Designing a minibinder for a LytR/AlgR family response regulator

The binder covers a surface made mostly of strands on a LytR/AlgR family response regulator transcription factor from Zunongwangia profunda. Aromatic side chains lie there among charged and polar ones.

Target sequence: LKAVDKAIGKRKVQMSIPKSFYVQSDKRLIKINPNDINYVEACGNYVFIHLEAQKIFTYCSLRKLIEKLDCENFVQTHRSYIINIDKIKDIEDNSVLIGNKVISISRRFRKNVLNSIDVI

Starting binder, a helical protein of 93 residues: NNNNEEEDARDRRAAELVIKIGESLFKKVREGKLPGVDITEKEKHALVVAVVTQAQRGGADVRAEVRAVAKRVQKKYSGSSARFLQAMIDELQ

Folding the sequences together gives this model.
């Protein structure tokens, strides 16, 4: 049991457990747990990180944030949006619903989004 | 819901305004055209973040709100940072 858990855990740990990180916002370092992120919205060279109860603005690109998130739970849907797959409520046509927010899936990113979800 | 969507749109507009003014003023800093202000690019990004973060609670008039927020944020700073924010406040009149 422990040997099986270790083998399975190694695969999942390498692919699915991102570390917490800190962002500087308004003279504070704010700890971000990737599992608490609903989605990220780009605004110029800055991002809004949308958590369940708050929205954090910080200097960071989507590209750098994807690298920091280093896991399979995030996919870009649009040049301006990254979403947490575990937070999707539904997908309809060219959009995803996360919480009460409808986020566009642009044509360029459609295949990546569809490849990231598991449809039975 | 419509309220969250309108608030997000307002917050994005405020951020765009602050970023635009911040970039314009920082260009003047680099060119020596903003007297008494000597901040780094990192400091400029920090000031933009500070103003935008406070503006996320704003009302309907984005420009007036950002100006009021910038005045409140300015109280937390001194020296070149406070003078950069003063230039931003002046642009928002």
């Amino acid at each position: 049991l422990k040997a099986v858990d270790k083998a399975i855990g190694k695969r999942k740990v390498q692919m699915s457990i991102p570390k917490s990180f800190y962002v500087q916002s308004d003279k504070r370092l704010i700890k971000i747990n990737p599992n608490d992120i609903n989605y990220v919205e780009a605004c110029g060279n800055y991002v809004f990180i949308h958590l369940e109860a708050q929205k954090i603005f910080t200097y960071c690109s989507l590209r750098k944030l994807i690298e920091k998130l280093d896991c399979e739970n995030f996919v870009q849907t649009h040049r301006s949006y990254i979403i947490n797959i575990d937070k999707i409520k539904d997908i309809e046509d060219n959009s995803v619903l996360i919480g009460n927010k409808v986020i566009s899936i642009s044509r360029r990113f459609r295949k990546n989004v569809l490849n990231s979800i598991d449809v039975i | 819901n419509n309220n969250n969507e309108e608030e997000d749109a307002r917050d994005r507009r405020a951020a765009e305004l602050v970023i635009k003014i911040g970039e314009s003023l920082f260009k003047k800093v680099r060119e020596g055209k903003l007297p008494g202000v000597d901040i780094t690019e990192k400091e400029k990004h920090a000031l933009v973040v500070a103003v935008v973060t406070q503006a996320q609670r704003g009302g309907a008039d984005v420009r007036a709100e950002v100006r009021a927020v910038a005045k409140r944020v300015q109280k937390k700073y001194s020296g070149s940072s406070a003078r950069f924010l003063q230039a931003m406040i002046d642009e928002l009149q």

All structures and binding changes described here are computed predictions, not experimental observations. Each round mutates the current lead, initially the starting binder, and is judged against it.

1. Problem: Would A15V/Q56N be predicted to disrupt binding? Solution: Yes, predicted binding weakens. In the binder's first helix, Ala15 rests against target Phe48 and Phe57, and valine also reaches Cys43. Binder loop residue 56 loses its faint contacts, while binder Asp8 swaps its salt bridge from target Lys55 to Lys101. Valine may crowd the site, but neither mutation is tested alone.

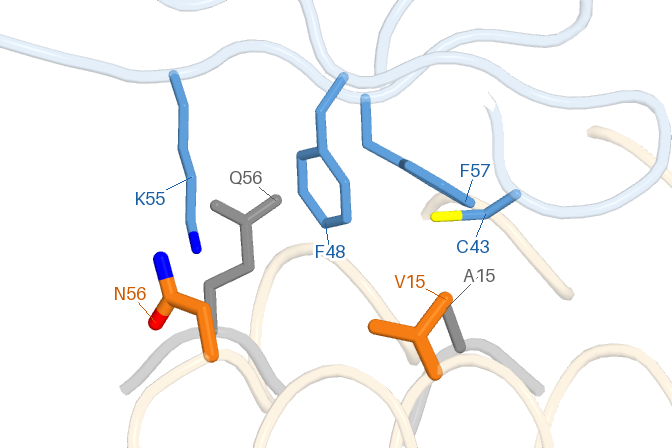
A15V/Q56N near target Cys43, Phe48, Lys55 and Phe57, with old side chains gray, new ones orange and target residues blue. These views use one predicted model apiece and draw its polar contacts as dashes; a bond that most other predictions lack is treated as absent in the text.

2. Problem: Is the H45Q variant predicted to be the better binder? Solution: No, it is predicted to be worse. His45, in the binder's second helix, lies against target Tyr46 and Tyr59 and hydrogen-bonds to both. Glutamine merely touches Tyr59. The histidine ring probably offers a combination of flat surface and polar atoms that a flexible amide cannot match.

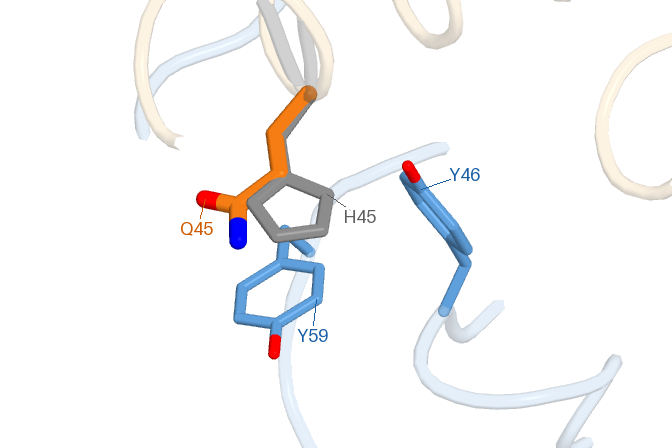
H45Q with target Tyr46 and Tyr59.

3. Problem: Will R12E/V49Q let the binder engage the target more strongly in the model? Solution: No, far less strongly. In the first helix, binder Arg12's salt bridge to target Glu41 becomes a meeting of like charges. In the second, Val49 nestles among target Ser25, Tyr46, Phe57 and Thr58. Glutamine keeps only Thr58 of these, though it hydrogen-bonds to the backbone of Gln24 and Tyr59. Repulsion and lost nonpolar contact could both contribute.

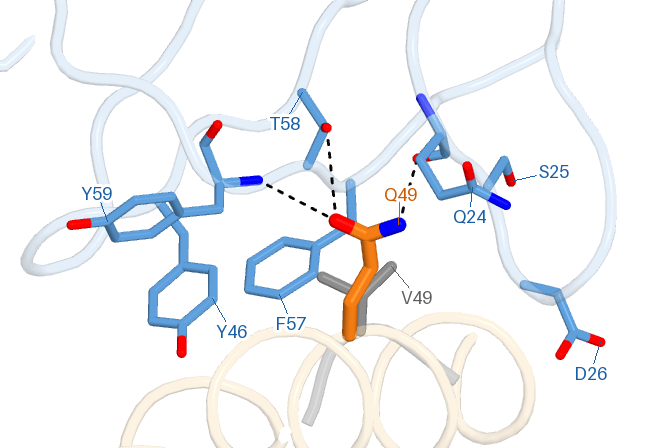
V49Q with target Gln24, Ser25, Tyr46, Phe57, Thr58 and Tyr59.

4. Problem: What is the expected affinity change for E16D/V52I? Solution: A decrease. Binder residue 16, in the first helix, only grazes target Cys43 in either form. Residue 52, in the second, meets target Phe48 and Phe57 as valine or isoleucine. These unchanged contacts do not explain the loss.

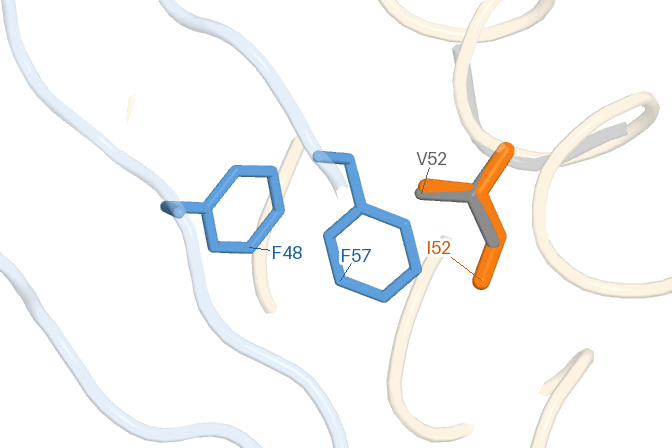
V52I with target Phe48 and Phe57.

5. Problem: How would predicted binding shift if the binder took on N1Y/V49F? Solution: It would likely weaken sharply. The binder's first residue loses a marginal contact with target Asn100. Binder Phe49 gains target Asp26 but gives up Tyr46 and Thr58, and binder Ala15 and Val52 part from target Phe57 and Phe48, respectively. The large ring may push its neighbors out of place.

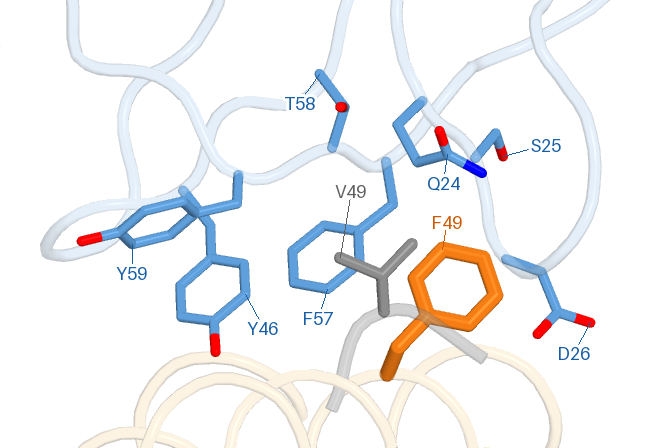
V49F with target Ser25, Asp26, Tyr46, Phe57 and Thr58.

6. Problem: Suppose A15S/Y77F is introduced. What happens to predicted binding? Solution: It decreases. Binder Ser15 still touches target Phe48 and Phe57, and loop residue 77 still lies against target Lys27. Binder Thr53 loses its hydrogen bond to target Ser25. A hydroxyl may suit the aromatic patch poorly, though either mutation could be responsible.

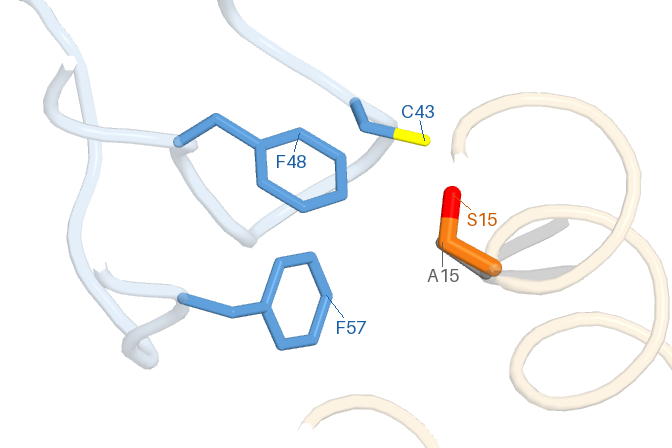
A15S with target Cys43, Phe48 and Phe57.

7. Problem: Would A14I be expected to disrupt binding? Solution: Yes, modelled binding suffers. Position 14, in the binder's first helix, has no lasting contact with the target as either residue, yet binder Val52 loses target Phe48. The effect is presumably indirect, perhaps because a bulky, branched side chain alters how the helices sit.

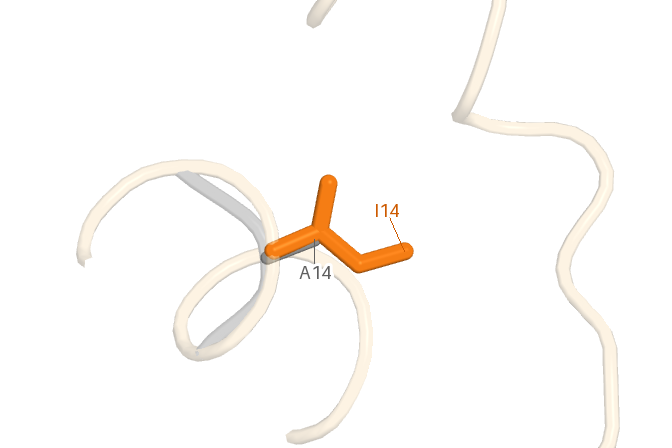
A14I, with no target residue close enough to be drawn.

8. Problem: Is V49F/Y77F predicted to be the better binder? Solution: No, it is predicted to be much worse. Binder Phe49 keeps valine's partners this time and adds target Asp26, while Phe77 leaves target Lys27. As in round 5, binder Ala15 loses target Phe57 and Val52 loses Phe48. The repetition points toward crowding at position 49, although V49F is never tested alone.

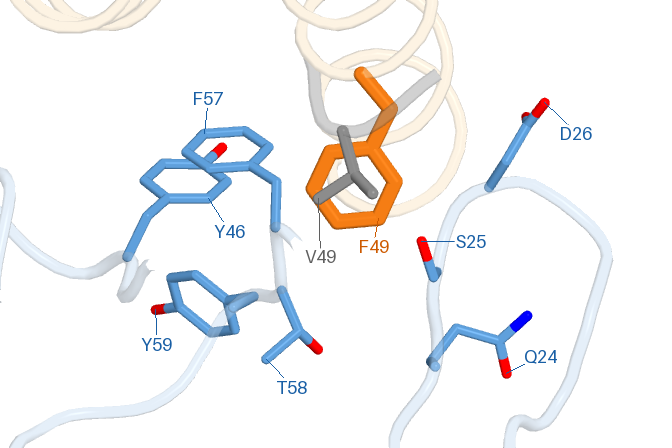
V49F with target Ser25, Asp26, Tyr46, Phe57 and Thr58.

9. Problem: Will D11E make the modelled binder engage more strongly? Solution: No, less strongly. Asp11, in the binder's first helix, both lies against target Lys55 and forms a salt bridge with it. Glutamate keeps the bridge but loses the close fit, suggesting that length matters as well as charge.

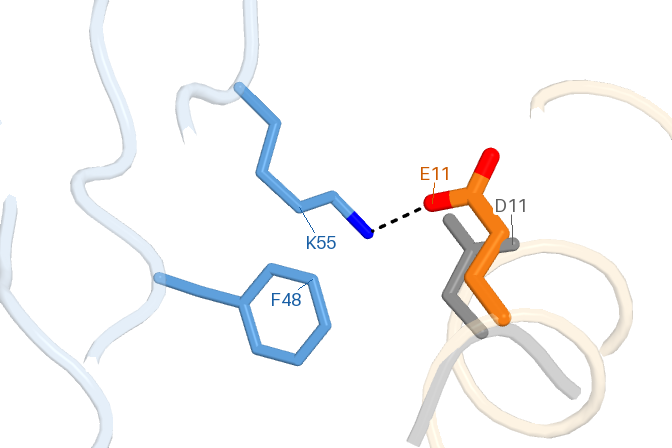
D11E with target Phe48 and Lys55.

10. Problem: What is the expected affinity change for I19L? Solution: An increase, and this variant becomes the current lead. In the binder's first helix, Ile19 contacts target Cys43 and Tyr46. Leucine keeps both and also reaches Phe57, probably because branching farther from the backbone fits this nonpolar patch better. Binder Gln56 also gains a hydrogen bond to the backbone of target Lys55.

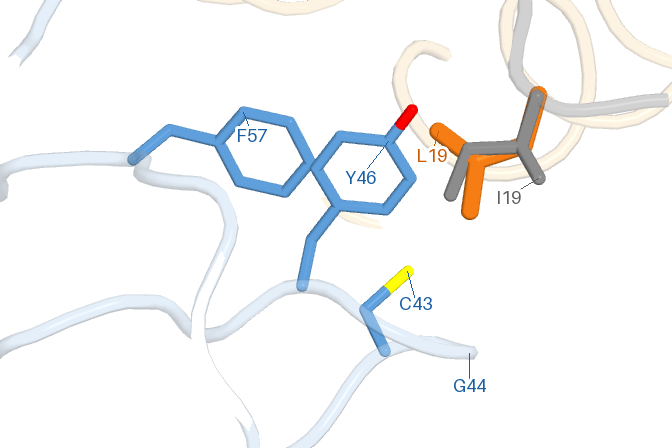
I19L with target Cys43, Gly44, Tyr46 and Phe57.

11. Problem: How would predicted binding shift with V49M? Solution: It would likely weaken greatly. Binder Met49 retains target Phe57 and Thr58 but loses Ser25 and Tyr46. Binder Leu19 also loses target Phe57, and Val52 loses Phe48. This lone mutation suggests that being nonpolar is not enough here: like glutamine and phenylalanine, methionine may be too large.

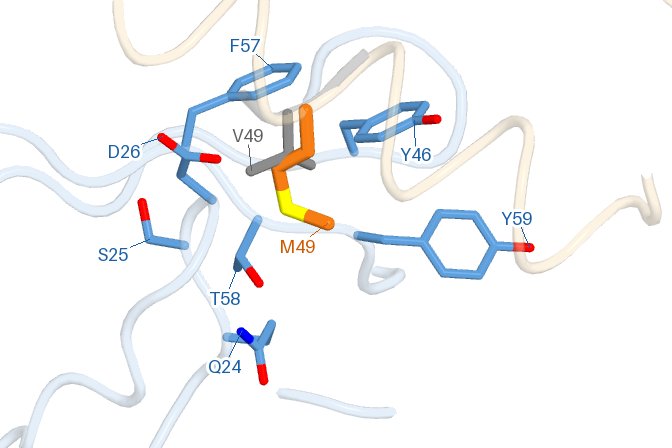
V49M with target Ser25, Tyr46, Phe57 and Thr58.

12. Problem: Suppose L19Y is introduced. What happens to predicted binding? Solution: It falls steeply. Binder Tyr19 touches target Cys43, Gly44 and Tyr46 but misses Phe57. The rigid ring apparently cannot settle where leucine does, and new salt bridges from binder Glu5 and Asp8 to target Lys101 do not compensate.

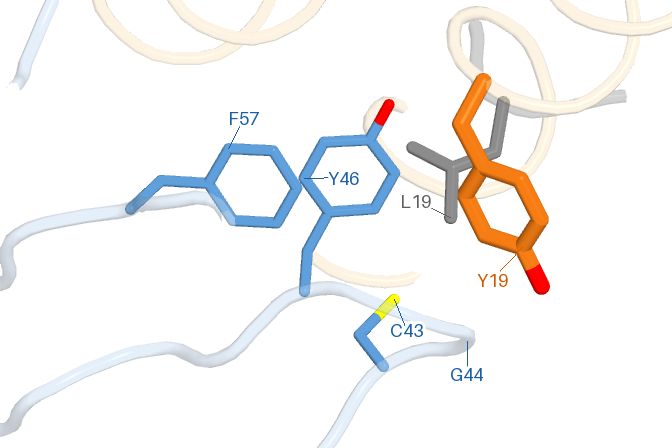
L19Y with target Cys43, Gly44, Tyr46 and Phe57.

13. Problem: Would D11E/Q56V be predicted to disrupt binding? Solution: Yes, severely. Binder Glu11 again keeps only the salt bridge to target Lys55, and Val56 cannot make glutamine's side-chain hydrogen bond, leaving that residue's backbone without this partner. D11E alone cost less in round 9, hinting that Q56V adds harm, but that comparison involves a different lead.

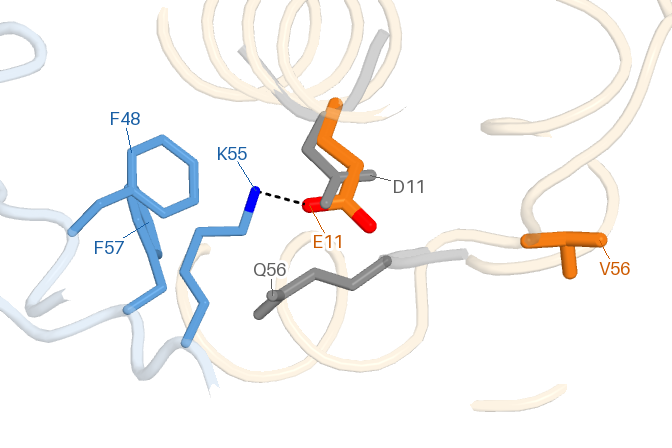
D11E/Q56V with target Phe48, Lys55 and Phe57.

14. Problem: Is L19V predicted to be the better binder? Solution: No, it is predicted to be far worse. Binder Val19 touches only target Tyr46, losing Cys43 and Phe57, and binder Gln56 loses its hydrogen bond to target Lys55. Valine seems too short to span the patch. Of the residues tried here, only leucine reaches Phe57 in the better-scoring arrangement.

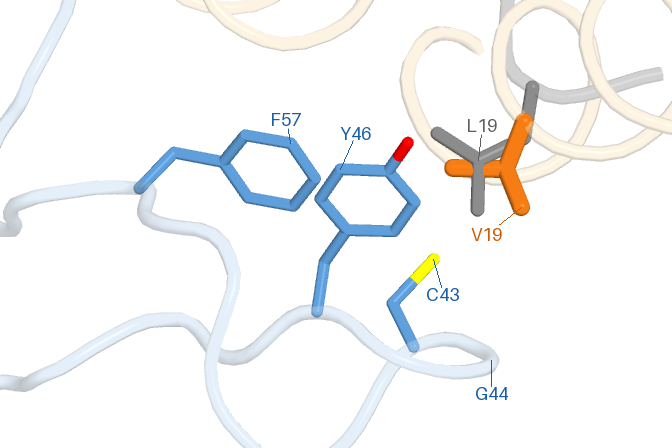
L19V with target Cys43, Gly44, Tyr46 and Phe57.

15. Problem: Will A46S/K76R let the modelled binder engage more strongly? Solution: Yes, more strongly, and both mutations join the current lead. Binder residue 46, in the second helix, has no persistent target contact before or after. In the third helix, Lys76's backbone hydrogen bond with target Lys27 gives way to a salt bridge from Arg76 to target Asp26. That pairing may help, but neither mutation is isolated.

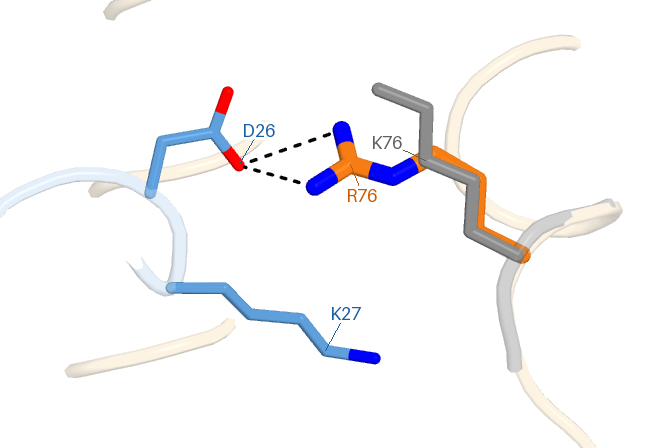
K76R with target Asp26 and Lys27.

16. Problem: What is the expected affinity change for R76P? Solution: None to speak of, so the current lead keeps arginine. Binder Pro76 gives up the salt bridge to target Asp26 and only brushes Lys27, while the binder's Arg12 gains a hydrogen bond to the backbone of target Ala42. The bridge therefore seems dispensable, which cautions against crediting it for round 15.

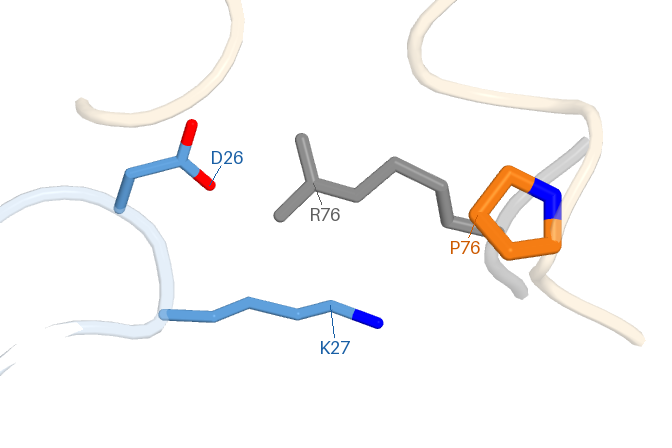
R76P with target Asp26 and Lys27.

The best design overall comes from round 15 and carries I19L/A46S/K76R. It is predicted to bind better than the starting binder, with a confidently modelled interface.

Final sequence: NNNNEEEDARDRRAAELVLKIGESLFKKVREGKLPGVDITEKEKHSLVVAVVTQAQRGGADVRAEVRAVAKRVQKRYSGSSARFLQAMIDELQ

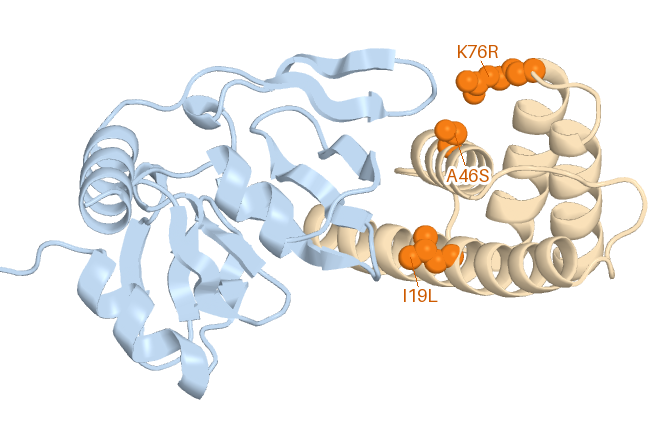
The final complex, with the target pale blue, the binder pale orange and side chains that differ from the start as orange spheres.

For this target, the predictions favor closely fitting nonpolar side chains over its Cys43, Tyr46, Phe48 and Phe57. On the binder, that means leucine at 19 and valine at 49, supported by Ala15, Val48 and Val52, with His45 hydrogen-bonding to target Tyr46 and Tyr59.

Around that core, the favored design pairs binder Asp8 and Asp11 with target Lys55, Arg12 with target Glu41, Gln54 with target Asp26, and Gln56 with the target's Lys55 backbone. Binder position 76 appears more tolerant.

The predictions argue against larger residues at binder position 49, valine or tyrosine at 19, glutamine at 45, glutamate at 11 and isoleucine at 14. Changes at 12, 15, 52 and 56 also merit caution, though they appear only in paired mutations.